Designing a minibinder against an Acidovorax DUF2249 domain

A histidine stands out on the helical face of our target, a DUF2249 domain-containing protein from an unclassified Acidovorax. Nearby lie small polar residues, leucines and valines, and a short strand. Our binder, 91 residues long, meets this surface mainly with its own strands. The structures and binding effects described here may be plausible, but all are computed and none is measured.

Target: MNTPQTPSATVDLRSVAPHNRHSLVFTTFKVLPPGAALEVINDHNPLPLRGQFDSGLFGAFSWTALENGPEQWRVEIVKPADSKPVHGVDSCCGACGG

Starting binder: SIKEIFIPVNALKGGKPIPYTLRIIYDDPDVLGVYVAGVDLEEDTFFIILLTKENKVYVKLVKLSEGSATMTIEKNGKEKTVKVKYELLDN

Computed backbone of the complex, before any changes:
Amino acid sequence: MNTPQTPSATVDLRSVAPHNRHSLVFTTFKVLPPGAALEVINDHNPLPLRGQFDSGLFGAFSWTALENGPEQWRVEIVKPADSKPVHGVDSCCGACGG
Amino acid sequence: SIKEIFIPVNALKGGKPIPYTLRIIYDDPDVLGVYVAGVDLEEDTFFIILLTKENKVYVKLVKLSEGSATMTIEKNGKEKTVKVKYELLDN
Repeated sequence: MNTPQTPSATVDLRSVAPHNRHSLVFTTFKVLPPGAALEVINDHNPLPLRGQFDSGLFGAFSWTALENGPEQWRVEIVKPADSKPVHGVDSCCGACGG
Repeated sequence: SIKEIFIPVNALKGGKPIPYTLRIIYDDPDVLGVYVAGVDLEEDTFFIILLTKENKVYVKLVKLSEGSATMTIEKNGKEKTVKVKYELLDN
């Protein structure tokens, strides 16, 4: 029995152009407070996204499949509670300084 | 109080990233930060990402040309609306 937590953010990739999907998911994840969960909804198995998390954020997330197709995939990605806060944001947007 | 931030972005036009600055204005004490992703000139869209004091993150696809959007957030178990104004500025 899954025990999903209430997500702090939900990103539905089914309505997102493919070229924006990586940027949206990673920016949203980086904004998450420590311990918070991001739910991602997709119309395909998000294996490429998982690979990007594995290569870029090894050890800095947990991944739980909540729904495994065949028509809809839903995953929970959790930022560990002991994460350090992220200063600055991805996608060349950054309210750094100031 | 009113917050104004200027975010450098690479806005897509024909798949080519073009540098712009996105000016964001909001006035809501429950909002800790505003972030953006996916600025696309041909689709006339981008994503607003809000972080609130209750550690919730809200994501909305909005139209660049509309110059403003409203987002529904939760405060103390109740819904409230946050207005975000924005303007894309040439570099």

We begin with D40E+F47Y. The binder's loop residue Asp40 hydrogen-bonds to target His19, and its Phe47 rests on target Val16 and Leu24. In terms of predicted binding, the mutant is neither a gain nor a loss, and we keep the starting design. Glu40 reaches both His19 and Asn20 of the target, while Tyr47 keeps the old ring's partners. Retaining an acid and an aromatic ring probably explains the tolerance.

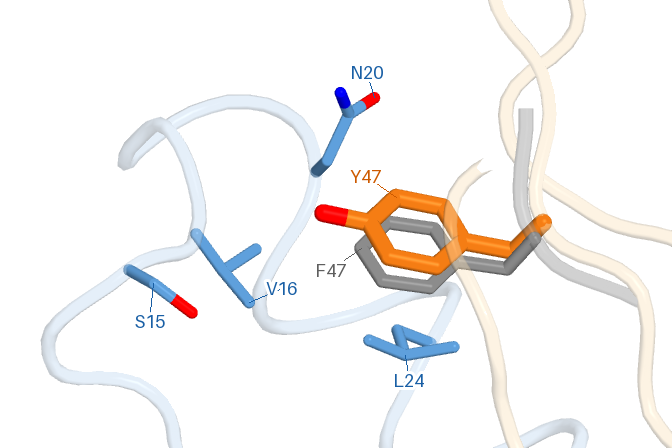
F47Y beside target Val16 and Leu24, with the old side chain gray, the new one orange and target residues blue. Here and below, any dashes link polar atoms that lie close in one sampled model; some don't hold up in repeat predictions, and the text doesn't count them.

In N55L+V57F, both original residues hydrogen-bond through their backbones to target Ser8. Asn55 also contacts target Pro33, and Val57 target Ala9, Val31 and Leu32. The pair is likely very detrimental to binding. No reliable complex emerges, perhaps because phenylalanine crowds the strand pairing.

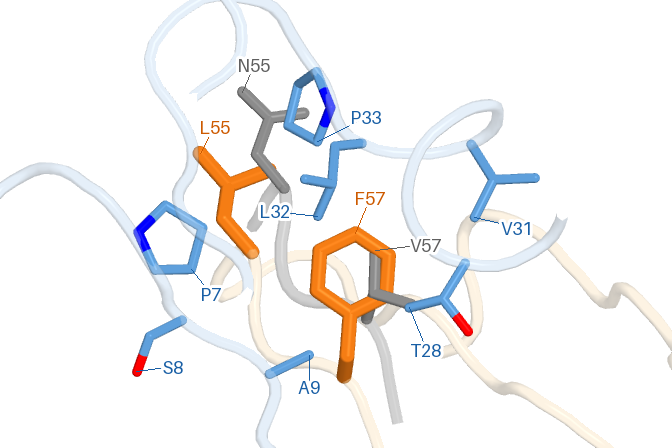
N55L+V57F with target Ser8, Ala9, Val31, Leu32 and Pro33.

A37G+G38D changes Ala37, which lies against target Leu24, and Gly38, which grazes target Asn20 and Ser23. It is worth a look because it is predicted to impair binding. Asp38 hydrogen-bonds to target Ser23, but Gly37 loses the Leu24 contact and the binder shifts. The new bond may not repay the cost of partly burying a charge.

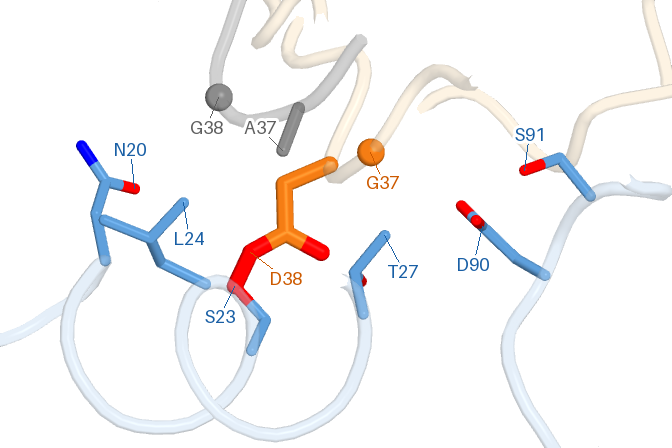
A37G+G38D with target Asn20, Ser23, Leu24 and Thr27.

A37W+F47W replaces two binder residues that share target Leu24. The binder carrying it is predicted to underperform the best design so far by a wide margin. Its placement becomes uncertain, and two tryptophans may be too much bulk against this helix.

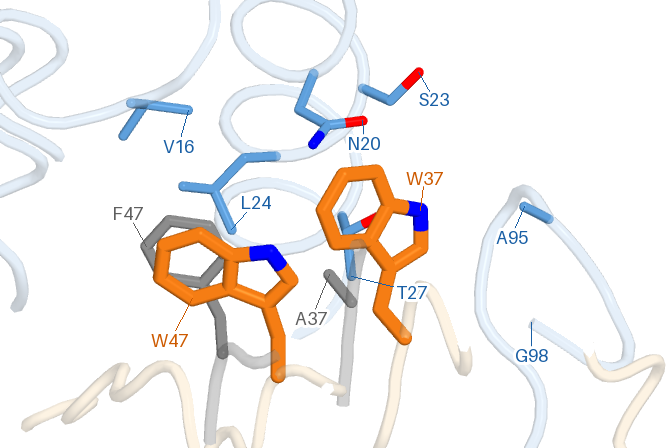
A37W+F47W with target Val16, Leu24 and Thr27.

Next is N10H+V59A. Binder Asn10 has no lasting target contact, and Val59 just brushes target Leu24 and Thr28. For computed binding, this is a step backward. His10 finds no partner, and the binder moves, loosening its packing on target His19, Leu24 and Val31. Valine may help seat the sheet, although the replacements cannot be separated.

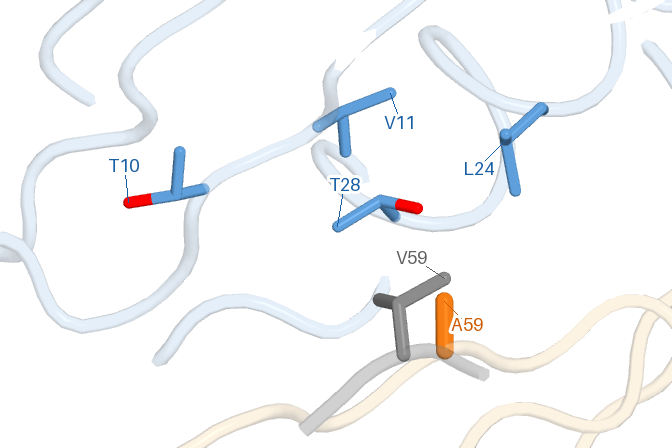
V59A near target Val11, Leu24 and Thr28.

A37D+V59I returns to Ala37 and Val59, both near target Leu24. It is likely to harm binding greatly. With no dependable pose we can only infer a cause, such as a carboxylate forced against a hydrophobic side chain.

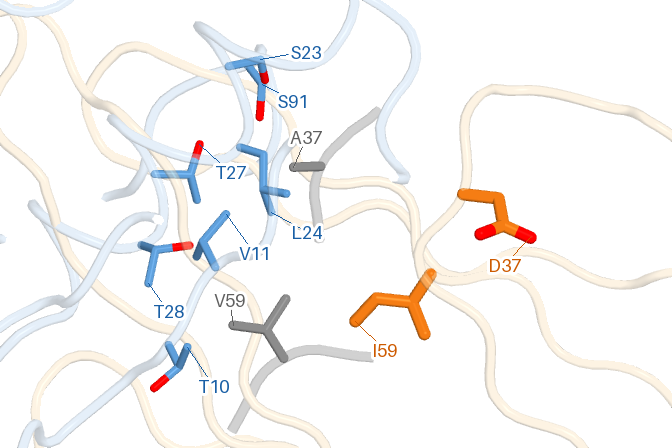
A37D+V59I laid onto the earlier design's pose, near target Leu24, Thr27 and Thr28.

G38V+E43L alters two loop residues: Gly38, at the edge of target Asn20 and Ser23, and Glu43, which has no steady partner. It deserves attention because it improves predicted binding, and it becomes the best design so far. Val38 nestles against target Asn20, Ser23 and Leu24, while Leu43 skims target Ala17 and Asn20. As the binder shifts, Asp40 gains a hydrogen bond to target Asn20, though some packing elsewhere is lost. Valine plausibly fills space that glycine leaves empty, but Leu43 may contribute too.

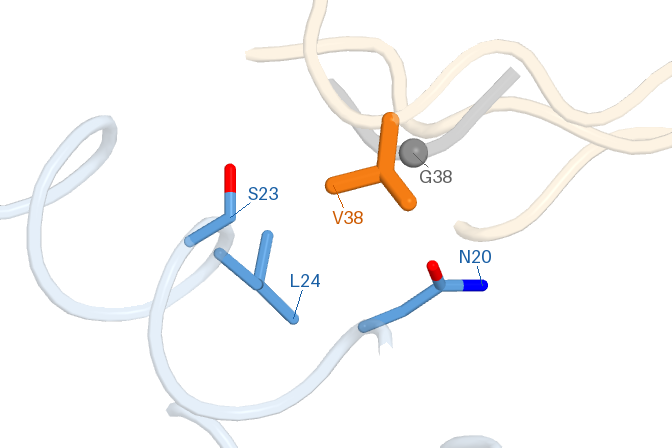
G38V with target Asn20, Ser23 and Leu24.

L22Q+L32E replaces two binder leucines that have no regular contact with the target. The mutant is expected to outbind the best design so far, and we carry it forward. Neither new residue engages the target, although the pose adjusts and binder Ile49 now reaches target Thr28. Any benefit appears indirect.

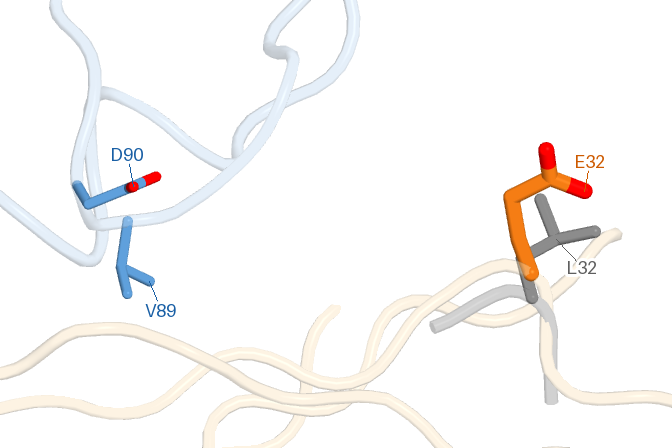
L32E with target Val89 and Asp90.

In I7F+V36L, Ile7 by now has no stable partner and Val36 lightly touches target Thr27. In modelled binding, this is a step back. Phe7 packs against target Val89, while Leu36 loses touch with Thr27. Leucine suits a strand less well than valine does, which may outweigh the added contact.

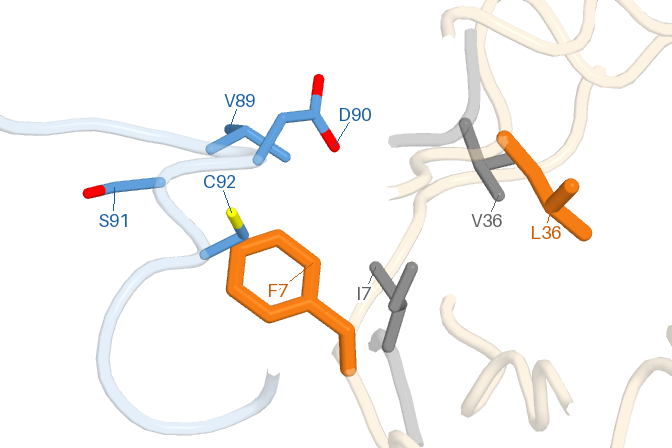
I7F+V36L with target Val89, Asp90, Ser91 and Cys92.

P8D+L61Q changes two strand residues, neither in steady contact with the target. It is likely beneficial for binding and becomes the best design so far. Asp8 stays clear of the target and Gln61 only grazes target Ser15, so contacts explain little here.

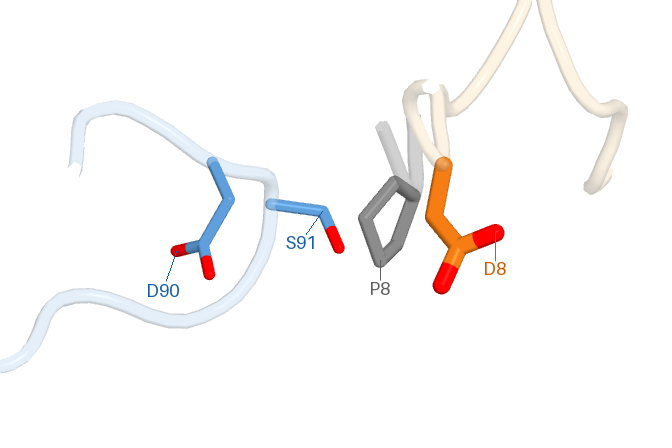
P8D with target Asp90 and Ser91.

D8M+Y35S replaces the newly installed Asp8, which has no partner, and Tyr35, which covers target Val31 and Val89. It is instructive because it weakens predicted binding. Ser35 scarcely reaches either valine, and Met8 merely brushes target Ala95. New contacts from binder Ile5 and Tyr26 to target Asp90 apparently cannot make up for the missing ring.

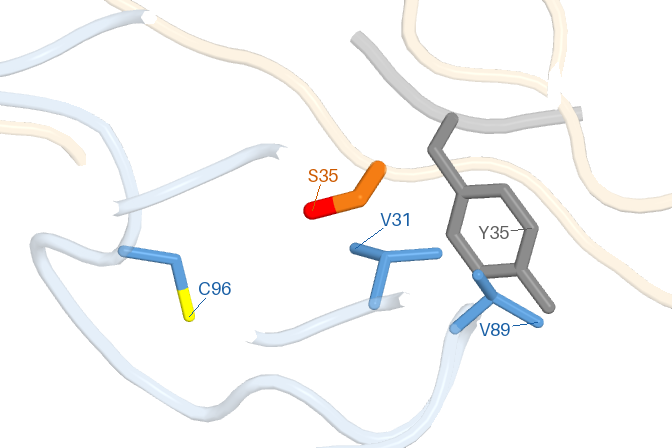
Y35S with target Val31, Val89 and Cys96.

F47M+I49Q acts on the middle of the interface, where Phe47 meets target Val16 and Leu24, and Ile49 meets target Thr27, Thr28 and Val31. This binder is predicted to fall far short of the best design so far. Met47 keeps the same partners, while Gln49 hydrogen-bonds to both threonines but loses the packing, including that on Val31. Threonine offers a methyl as well as a hydroxyl, and this patch seems to prefer nonpolar cover. Losing the ring at 47 may also matter.

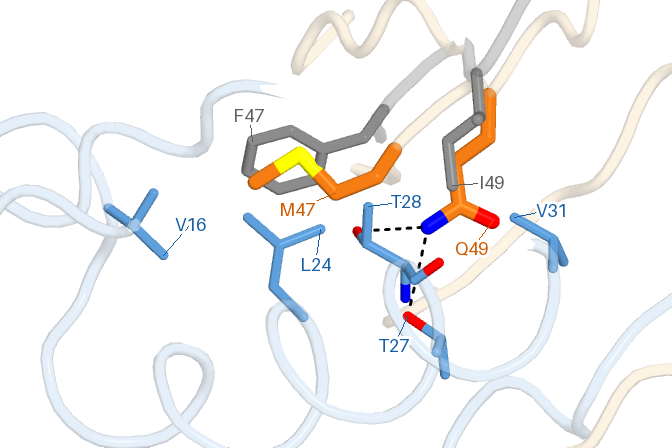
F47M+I49Q with target Val16, Leu24, Thr27, Thr28 and Val31.

Y35D+V57I changes Tyr35, on target Val31 and Val89, and Val57, which pairs with the backbone of target Ser8 and contacts Ala9. In terms of expected binding, it is a large step backward. Ile57 keeps those contacts and adds target Val31, Leu32 and Pro33 as the binder shifts. Asp35 loses Val89 and sets a charge against Val31, the likelier culprit, though isoleucine could also crowd the site.

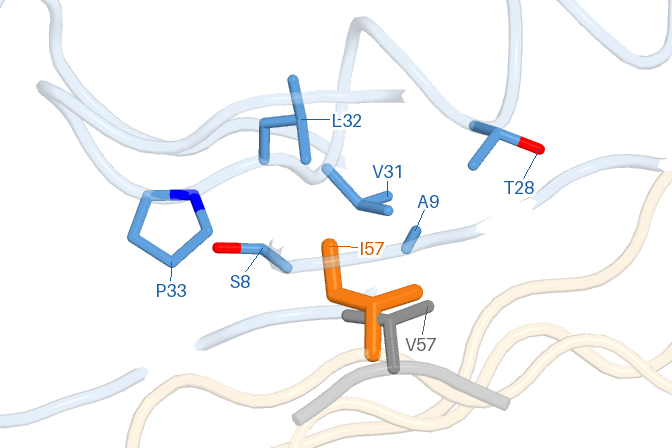
V57I with target Ser8, Ala9, Val31, Leu32 and Pro33.

I49A+K56R replaces Ile49, on target Thr27, Thr28 and Val31, and Lys56, which skims target Thr6, Pro7 and Ser8. It is likely detrimental to binding. Arg56 remains peripheral, while Ala49 no longer holds any target contact and the pose changes. As with glutamine, lost packing at 49 is a reasonable explanation.

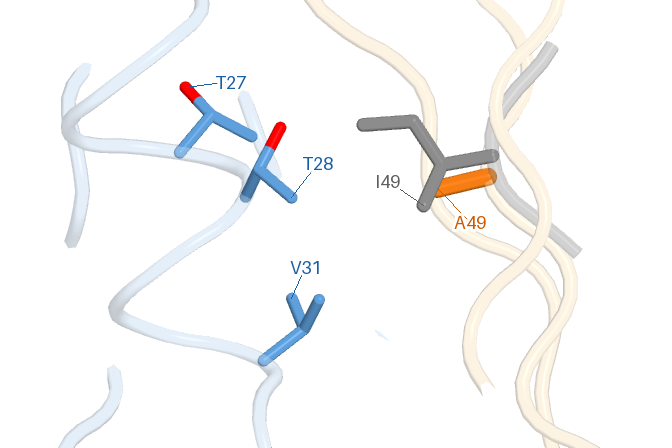
I49A with target Thr27, Thr28 and Val31.

K56E+V59A revisits Lys56, beside target Thr6 to Ser8, and Val59, which now rests on target Val11. It merits a look because it sharply impairs computed binding. Ala59 loses that contact, and Glu56 only grazes target Ser8. Both mutants containing V59A point to a need for valine's bulk, though the charge reversal may add to this larger loss.

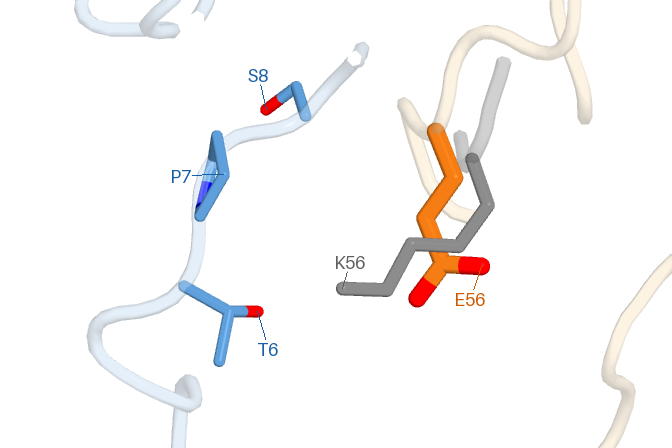
K56E with target Thr6, Pro7 and Ser8.

D40G+I49Y replaces Asp40, hydrogen-bonded to target His19 and Asn20, and Ile49, on target Thr27, Thr28 and Val31. The mutant is predicted to bind far more poorly than the best design so far. No trustworthy pose remains. Glycine cannot make those side-chain hydrogen bonds, and tyrosine may be too large for its spot.

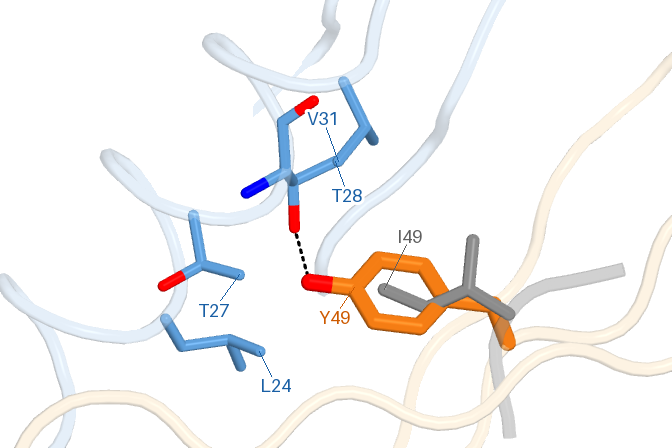
I49Y with target Leu24, Thr27, Thr28 and Val31.

The best design overall carries P8D+L22Q+L32E+G38V+E43L+L61Q. Its interface is modelled with confidence, and its predicted binding is far better than that of the starting design.

Final binder: SIKEIFIDVNALKGGKPIPYTQRIIYDDPDVEGVYVAVVDLELDTFFIILLTKENKVYVKQVKLSEGSATMTIEKNGKEKTVKVKYELLDN

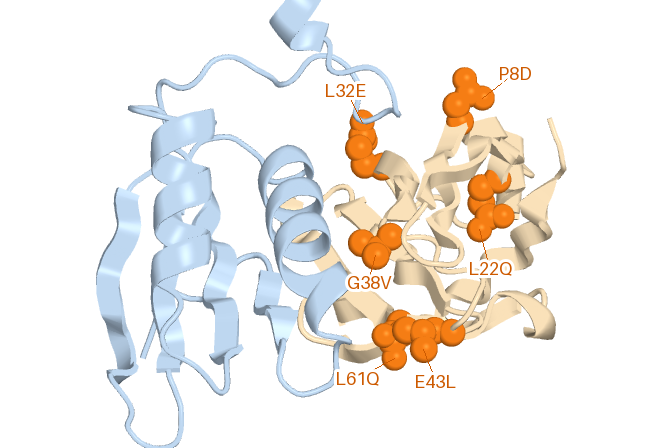
The final complex, with the target pale blue, the binder pale orange and side chains that differ from the start as orange spheres.

What does this target want? Since every mutant pairs two replacements, single-position lessons are inferences. The predictions favor nonpolar cover for the target's helical face: an aromatic ring at binder position 47 over Val16 and Leu24, isoleucine at 49 over Thr27, Thr28 and Val31, tyrosine at 35 over Val31 and Val89, and compact alanine and valine at 37 and 38. At one edge, they favor an acid at 40 for target His19 and Asn20. At the other, they favor Val57 pairing with the backbone of target Ser8, Val59 on target Val11, and Leu51 and Asn55 against target Pro33.

The predictions disfavor charges at 35, 37 and 38, large rings at 37, 49 and 57, and trimming the side chains at 35, 49 or 59. They accept polar residues at 8, 22, 32 and 61, outside the main contact surface, but argue against trading central packing for hydrogen bonds.